The binder covered a mixed surface on 7-cyano-7-deazaguanine synthase from Bacillus cereus: a helix bearing charged, polar and greasy side chains, a neighbouring strand, and a loop carrying a proline and a tryptophan.

The target's sequence: MKKEKAVVVFSGGQDSTTCLFWAIEQFAEVEAVTFNYNQRHKLEIDCAAKIAKELGIKHTVLDMSLLNQLAPNALTRTDMEITHEEGELPSTFVDGRNLLFLSFAAVLAKQVGARHIVTGVCETDFSGYPDCRDVFVKSLNVTLNLSMDYPFVIHTPLMWIDKAETWKLSDELGAFEFVREKTLTCYNGIIGDGCGECPACQLRKAGLDTYLQEREGANN

The starting design, a 63-residue minibinder with two helices joined by a loop: MTLDEALEKFLEVVLESAEEKRYDEEVVEAQQESQDELVDAIEREDRRRRREGGDDDDDDDRR

The two are predicted to dock like this:
């Protein structure tokens, strides 16, 4: 794998940035791809571009705004994403999102001569979503290889770990401070530890606090 | 390797990965090997079925 090239599905958040550092450790060449599908993601795309530039990684942003035509109430979607009720995620995207993103990542990967595709897909925290399950990703890999006559390998380094273990992985990669300070998870657009109020910030902080307690205990 | 054997091996690798809940070089190598064998077995069986089933390429008006 050290002589090979990978494309990382990259959003500039904690998980995808941890995967980016994981890929840098595993592969000789790494490119990143980000999917742009609504105005709410502009801050995330800007964050992703800044991280890729700091790391010297070629970054491709693919315009996926056509998917808004398939979302419920497509003509009025820009107002719907502002409503973040307690613990709920925005519902502005079609089912099967990872199927579409991984398929487009594979198209790019073949064009740039990359056999490897890295994604932050995780069953541990998201088993209720069929496109976050290991069996789905492995089945899609077979289909992509058949359909494109190319020996893709889809890597899922976060599949079986939780948020605290994801922080541990970033620390093992020497990227803990970078991931904590430079990534965007906050729904209110605050880089790093975030606003402290939104559901995404609360989940990120819970995992961080758990990891820091475990790390402190291990040092004893 | 037959299609049935390749499929069984692929499914066994997927099940072991889920049971062990780890992601390392050994898991990646096993996954890559089993998927490559399955892809190859599918393509060989498809060619064999077309030859034996009379789906000859000479009669390919559909594309």
């Amino acid at each position: 794998m050290k002589k090979e090239k990978a494309v990382v599905v990259f959003s500039g958040g904690q998980d995808s940035t941890t995967c980016l550092f994981w890929a840098i450790e595993q592969f000789a060449e790494v490119e990143a791809v980000t999917f742009n599908y609504n105005q709410r993601h502009k801050l995330e795309i800007d964050c992703a571009a800044k991280i890729a530039k700091e790391l010297g990684i070629k970054h491709t942003v693919l315009d996926m705004s056509l998917l808004n035509q398939l979302a419920p109430n497509a003509l009025t979607r820009t107002d719907m994403e502002i409503t973040h009720e307690e613990g709920e995620l925005p519902s502005t995207f079609v089912d099967g999102r990872n199927l579409l993103f991984l398929s487009f990542a594979a198209v790019l990967a073949k064009q740039v001569g990359a056999r490897h595709i890295v994604t932050g897909v995780c069953e541990t925290d998201f088993s209720g979503y069929p496109d976050c399950r290991d069996v789905f990703v492995k089945s899609l890999n077979v289909t992509l290889n058949l359909s494109m006559d190319y020996p893709f390998v889809i890597h899922t380094p976060l599949m079986w770990i939780d948020k605290a273990e994801t922080w541990k992985l970033s620390d093992e990669l020497g990227a803990f401070e970078f991931v904590r300070e430079k990534t965007l998870t906050c729904y209110n657009g605050i880089i790093g530890d975030g606003c402290g109020e939104c559901p995404a910030c609360q989940l990120r902080k819970a995992g961080l606090d758990t990891y820091l307690q475990e790390r402190e205990g291990a040092n004893n | 390797m037959t299609l049935d054997e390749a499929l069984e091996k692929f499914l066994e690798v997927v099940l072991e990965s889920a049971e062990e809940k780890r992601y390392d070089e050994e898991v990646v190598e096993a996954q890559q090997e089993s998927q490559d064998e399955l892809v190859d077995a599918i393509e060989r069986e498809d060619r064999r079925r077309r030859r034996e089933g009379g789906d000859d390429d000479d009669d390919d008006d559909r594309r």

Every structure and outcome here came from computation, and none from measurement. Each mutant was built on the current lead, the best design up to that point, and compared with it. Residues belong to the binder unless marked as the target's.

With Gln31→Glu + Gln35→Thr + Glu43→Met, predicted affinity improved greatly over the start. All three sat on the second helix. Glu31 kept its predecessor's contact with target Lys138 and added a salt bridge, despite lying near target Asp134. Thr35 traded a hydrogen bond to the backbone of target Phe152 for contact with target Val142. Met43 still touched target Leu146, without placing a negative charge beside target Asp149. Better charge matching plausibly helped, and this mutant became the lead.

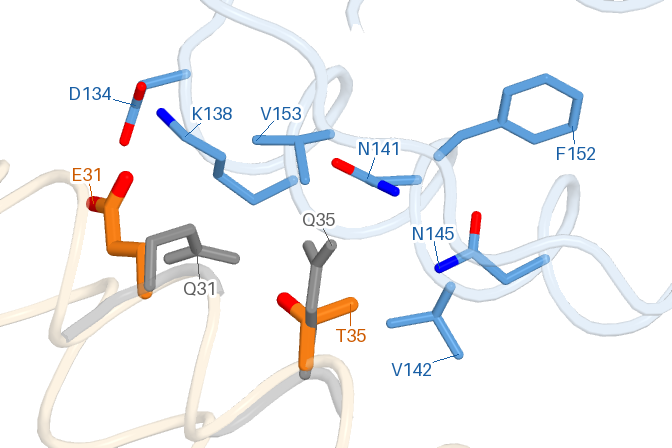
Gln35→Thr and Gln31→Glu, with old side chains gray, new ones orange, and target residues, including Asp134, Lys138, Val142 and Phe152, blue. Each close-up shows one of several predicted models, with close polar atoms joined by dashes; the discussion ignores those that don't recur across predictions.

Computed against the current lead, Phe10→Trp + Thr35→Asn + Asp40→Ala came out positive for binding. On the first helix, the larger ring of Trp10 kept target Lys138 and Val142 and also reached target Ser139. Asn35 stayed against target Val142 while its amide hydrogen-bonded to target Asn145. Position 40 had no lasting contact either way. All three replacements were carried forward.

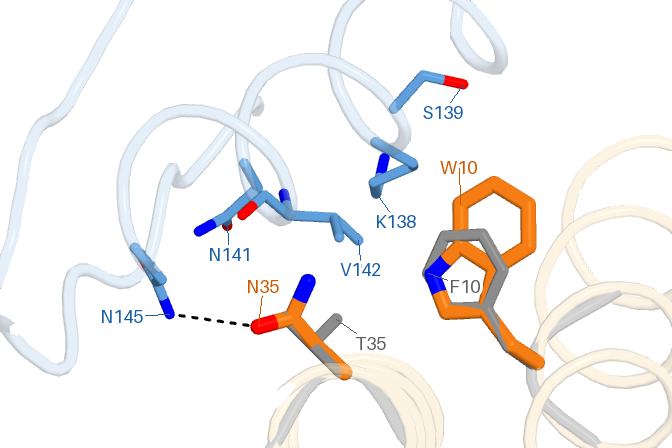
Phe10→Trp and Thr35→Asn beside target Lys138, Ser139, Val142 and Asn145.

Under Lys21→Gly + Tyr23→Trp + Glu31→Gln, the modelled interface became far weaker. The binder could not be placed reliably, leaving only the old contacts as clues. Loop residue Lys21 had rested on target Trp160. Tyr23 had nestled among target Trp22, His155, Thr156 and Pro157, hydrogen-bonding to that histidine and the threonine's backbone. Tryptophan, bulkier and lacking a hydroxyl, may have fitted poorly, and neutral Gln31 could not form a salt bridge.

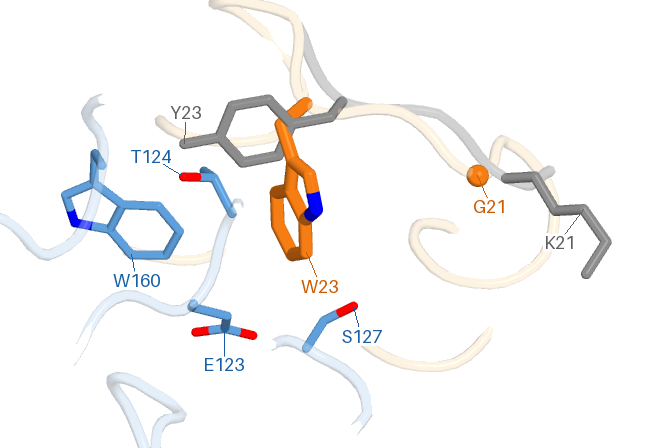
Tyr23→Trp and Lys21→Gly with target Glu123, Thr124, Ser127 and Trp160, the old binder overlaid on the new pose.

Predicted affinity after Val27→Pro + Asn35→Gln + Val39→Ile stood far below the lead's, and no dependable binding mode emerged. Val27 had made no regular contact, but proline can disrupt a helix. The other replacements enlarged side chains already touching the target's helix, where Val39 had met target Val142, Asn145 and Leu146.

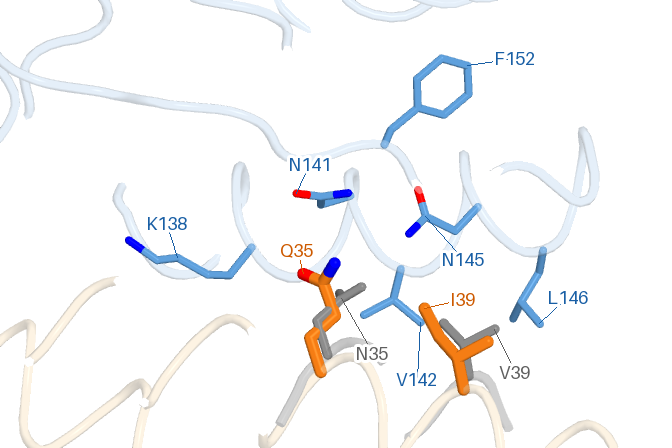
Asn35→Gln and Val39→Ile near target Val142, Asn145 and Leu146.

Think of Val14→Ile + Ala18→Lys + Asn35→Gln as a large downgrade to predicted binding. Ile14 kept target Lys138 and added target Val135, while Lys18 stayed on target Trp160 and formed a salt bridge with target Glu123. Gln35 switched its hydrogen bond from target Asn145 to the backbone of target Phe152. Meanwhile Val39 lost target Val142 and Met43 lost target Leu146, hydrophobic losses that may have outweighed the gains.

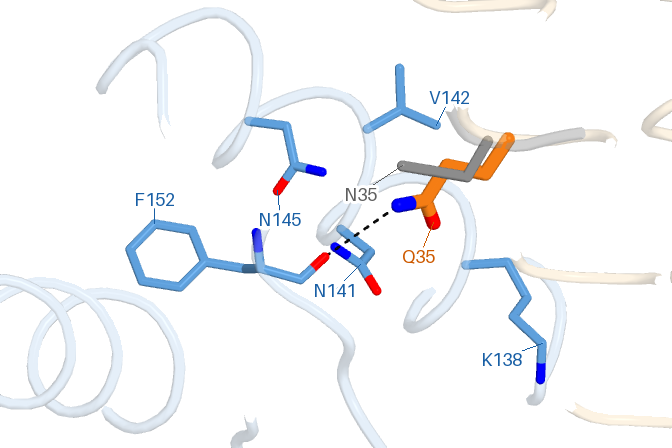
Asn35→Gln among target Asn141, Val142, Asn145 and Phe152.

With Val14→Met + Lys21→Gly + Asn35→Gln, expected affinity diminished sharply. The original residues had engaged target Lys138, Trp160 and Asn145, respectively. The mutant's position was too uncertain to show which disturbance mattered.

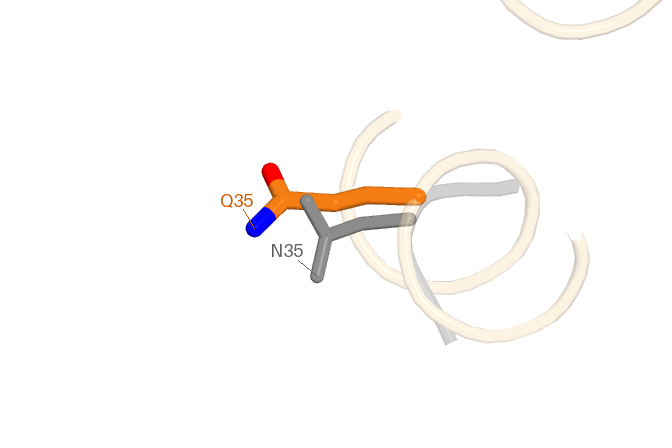
Asn35→Gln, the old binder overlaid on the new pose, with no target residue near enough to draw.

For Trp10→Thr + Gln32→Glu + Val39→Ile, the computed outcome was strongly negative for binding, with no trustworthy placement. Threonine probably could not span target Lys138, Ser139 and Val142 as tryptophan had. Glu32 also put a charge where glutamine had touched the target's nonpolar Val153.

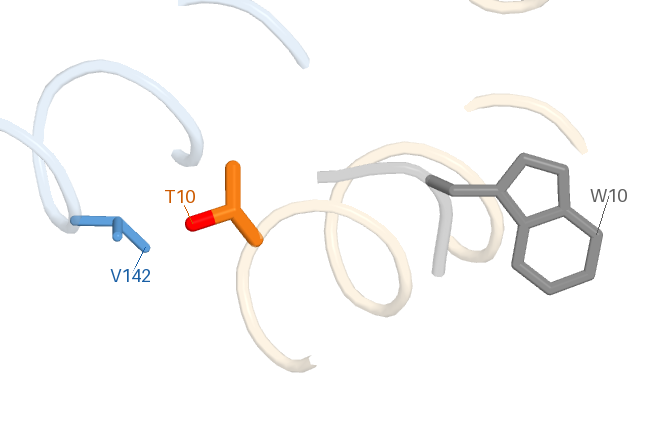
Trp10→Thr with target Val142, the old binder superimposed on the new pose.

Under Val14→Tyr + Lys21→Phe + Arg22→Tyr, the interface was predicted to become much weaker. Val14 had leaned on target Lys138, while Lys21 lay against target Trp160 and Arg22 grazed it. Three aromatic rings may have crowded this region, though the new arrangement was unresolved.

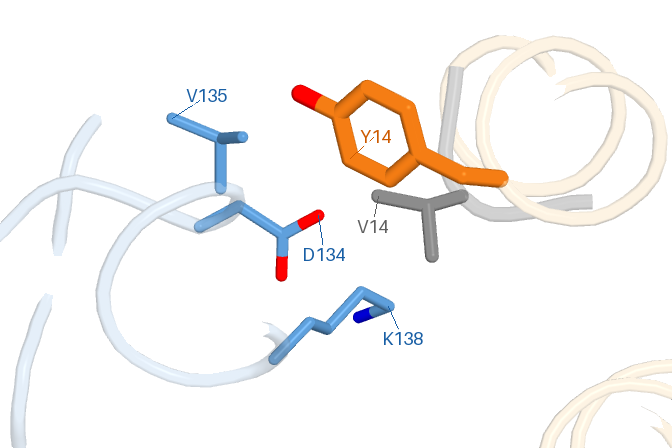
Val14→Tyr beside target Asp134, Val135 and Lys138.

Modelled affinity after Lys21→Phe + Arg22→Tyr + Tyr23→Asn stood far below the current lead's, without a credible docking. Asparagine lacked the ring that had lain against target Trp22 and Pro157. However, the other two replacements were shared with the previous mutant, so position 23 could not be singled out.

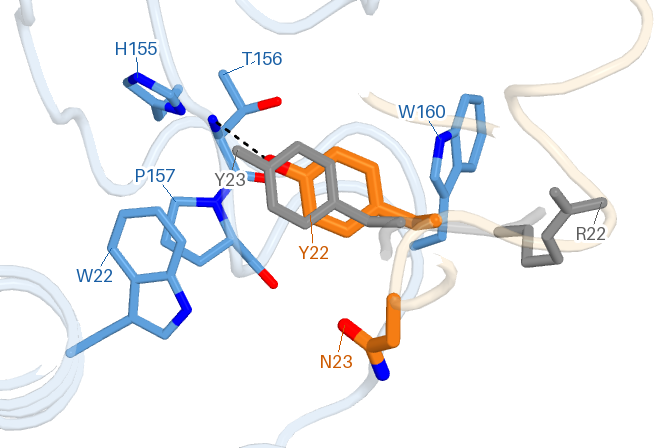
Tyr23→Asn and Arg22→Tyr near target Trp22, His155, Pro157 and Trp160.

Tyr23→Thr + Asp36→Tyr + Leu38→Met amounted to a severe downgrade to predicted binding, and the binder's location was unclear. Asp36 had only brushed target Asn145, and Leu38 had rested on target Val142. Threonine kept a hydroxyl at position 23 but was probably too short to reach tyrosine's partners.

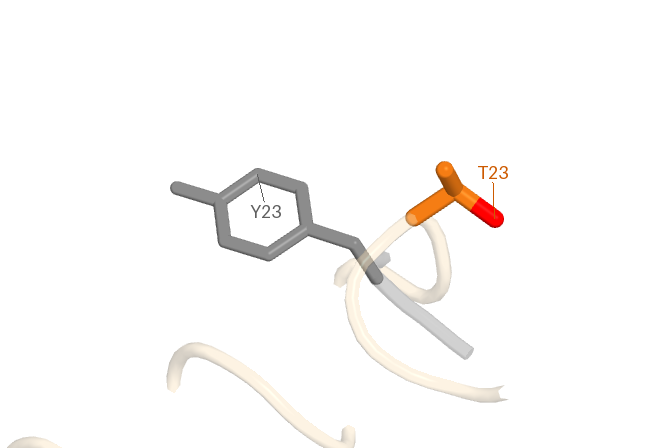
Tyr23→Thr, the old binder laid over the new pose, with no target residue within drawing distance.

With Lys21→Gly + Tyr23→Trp + Asn35→Gln, computed affinity fell steeply, again without a reliable structure. This loop pair had now fared badly even with Glu31 intact, which cast suspicion on the loop, although Gln35 clouded the comparison.

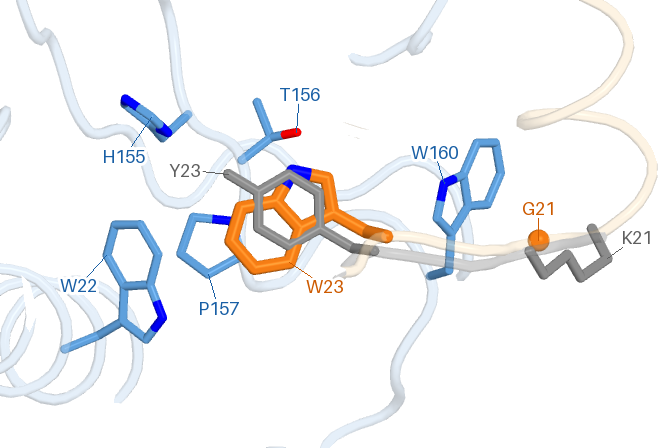
Tyr23→Trp and Lys21→Gly beside target Trp22, His155, Pro157 and Trp160.

Computed against the lead, Arg22→Ile + Glu31→Gln + Asn35→His was heavily negative for binding. The new contacts could not be read, but Gln31 lacked the charge that had paired with target Lys138, and histidine may have been a poor substitute for the amide bonded to target Asn145.

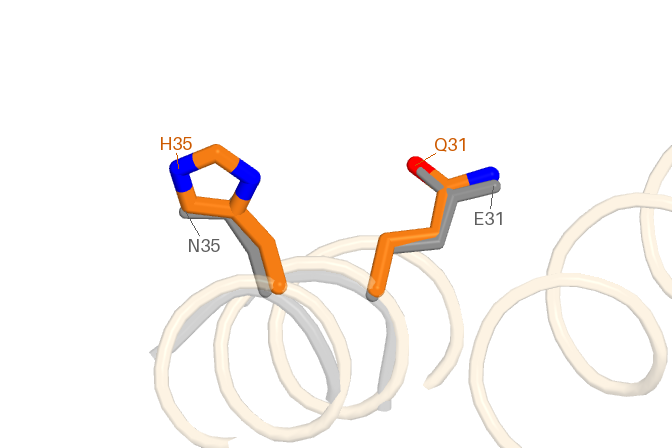
Asn35→His and Glu31→Gln, the old binder overlaid on the new pose, with no target residue close enough to show.

Under Ser17→Gly + Gln32→Ile + Glu52→Ala, the predicted interface became stronger. Ile32 touched target Val153 as glutamine had, but offered a hydrophobic partner, a plausible source of the gain. One helical turn away, Asp36 picked up a salt bridge with target Arg115. Position 17 still skimmed target Trp160, and position 52 made no persistent contact. This mutant became the current lead.

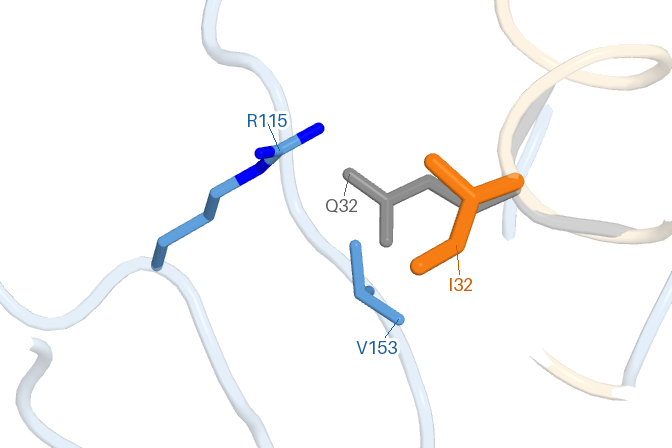
Gln32→Ile with target Arg115 and Val153.

Expected affinity after Lys21→Gly + Asn35→Gln + Met43→Lys stood about level with the new lead's, and the replacements were not kept. Gly21 scarcely reached target Trp160, Gln35 exchanged target Asn145 for target Asn141 and the Phe152 backbone, and Trp10 lost target Ser139. Lys43 kept target Leu146 while forming a salt bridge with target Asp149, perhaps offsetting the losses. Gly21 and Gln35 were thus tolerable in this setting.

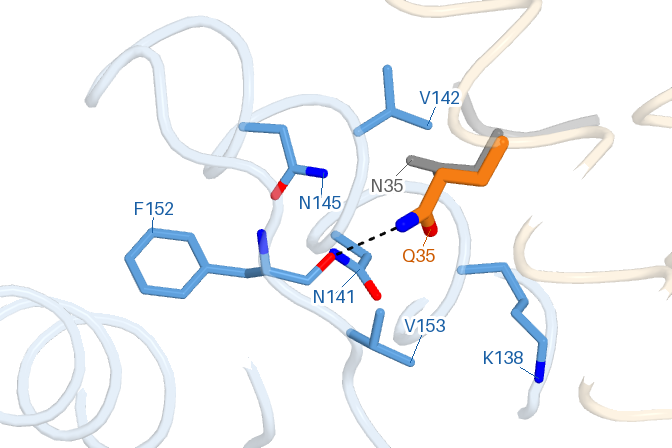
Asn35→Gln near target Asn141, Asn145 and Phe152.

Think of Ala18→Val + Arg22→Gly + Ile42→Ala as a major downgrade to modelled binding. No convincing complex emerged. Valine may have been too bulky where Ala18 met target Trp160, while alanine removed most of the side chain that had covered target Leu146.

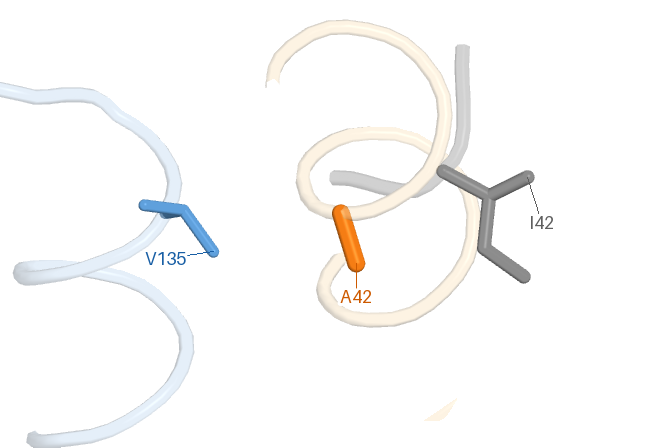
Ile42→Ala with target Val135, the old binder superimposed on the new pose.

With Trp10→Ser + Val14→Asp + Val39→Thr, predicted affinity dropped far below the lead's. Ser10 only grazed target Lys138. Asp14 formed a salt bridge with that lysine but sat near the like-charged target Asp134, and Thr39 gave up target Val142 while hydrogen-bonding to target Asn145. The binder shifted, pulling Ala18 and Lys21 off target Trp160 and breaking Tyr23's hydrogen bond to target His155. New salt bridges from the loop apparently could not repay the lost packing.

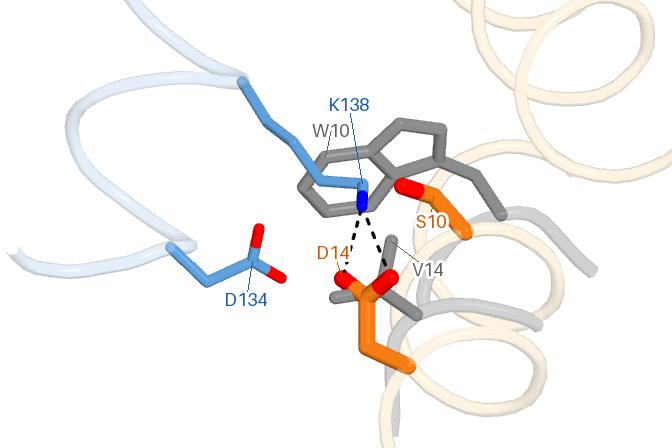
Val14→Asp and Trp10→Ser with target Asp134 and Lys138, the old binder laid over the new pose.

For Lys21→Gly + Tyr23→Gln + Glu31→Gln, the computed outcome was deeply negative for binding. Gln23 touched target Pro157 and Trp160 and hydrogen-bonded to the proline's backbone, but abandoned target Trp22, His155 and Thr156. Gly21 hardly met target Trp160. The salt bridges to target Lys138 and Arg115 also vanished, suggesting damage spread across the interface.

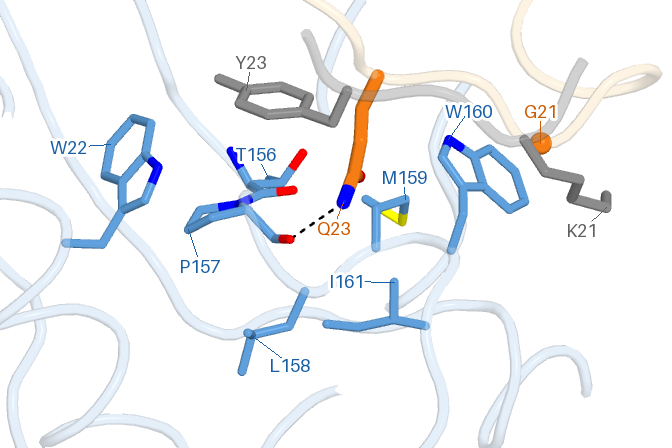
Tyr23→Gln and Lys21→Gly near target Trp22, Thr156, Pro157 and Trp160.

Under Val14→Leu + Asn35→Gln + Arg62→Asp, the modelled interface became weaker. Leu14 touched target Lys138 as valine had, and position 62 had no steady partner. Gln35 hydrogen-bonded to target Asn141 and the backbone of target Phe152, but positions 35 and 39 both let go of target Asn145, which may explain the decline.

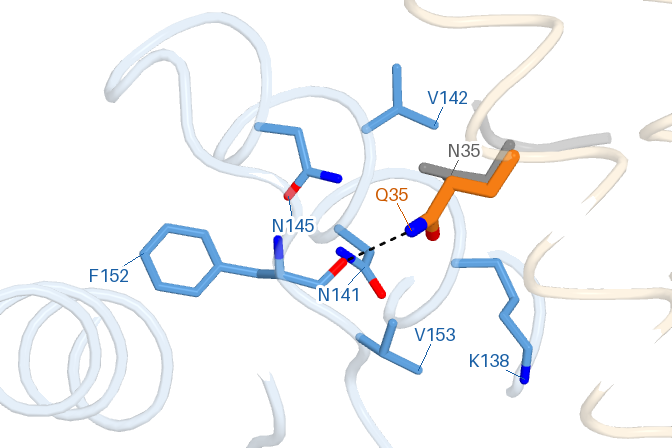
Asn35→Gln among target Asn141, Val142, Asn145 and Phe152.

The best design overall carried Phe10→Trp + Ser17→Gly + Gln31→Glu + Gln32→Ile + Gln35→Asn + Asp40→Ala + Glu43→Met + Glu52→Ala. It was predicted to bind far better than the start, with a confidently modelled interface.

Its sequence: MTLDEALEKWLEVVLEGAEEKRYDEEVVEAEIESNDELVAAIMREDRRRRRAGGDDDDDDDRR

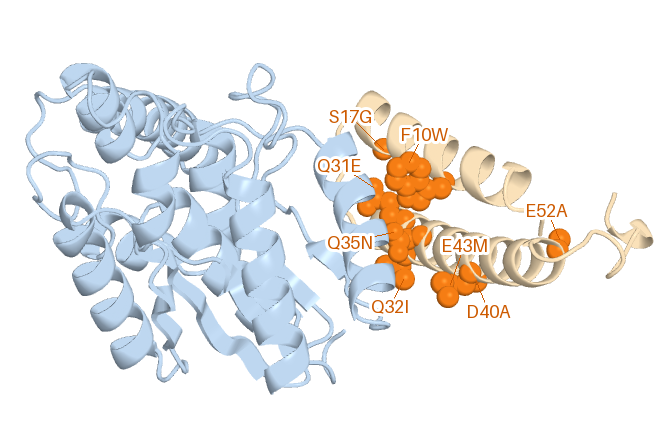
The whole final complex, with the target pale blue, the binder pale orange, and side chains that differ from the start as orange spheres.

Because replacements came in threes, the lessons for single positions remain inferences. Along the target's helix, the predictions favored a large aromatic at binder position 10 and nonpolar side chains at 14, 38, 39 and 42, covering target Lys138, Val142 and Leu146. They also favored glutamate at 31 for target Lys138, isoleucine at 32 for target Val153, asparagine at 35 for target Asn145, and aspartate at 36 for target Arg115. Position 43, beside target Leu146 and Asp149, suited a long side chain without negative charge. Around the binder's loop, the preferred designs kept Tyr23 against the target's His155 and Pro157, with small Ala18 and Lys21 on target Trp160.

The predictions argued against combinations that replaced Tyr23, shrank Trp10 or Ile42, neutralized Glu31, enlarged Val14 or Ala18, or put proline in the second helix. Extra salt bridges appeared to help only when the hydrophobic packing around them survived.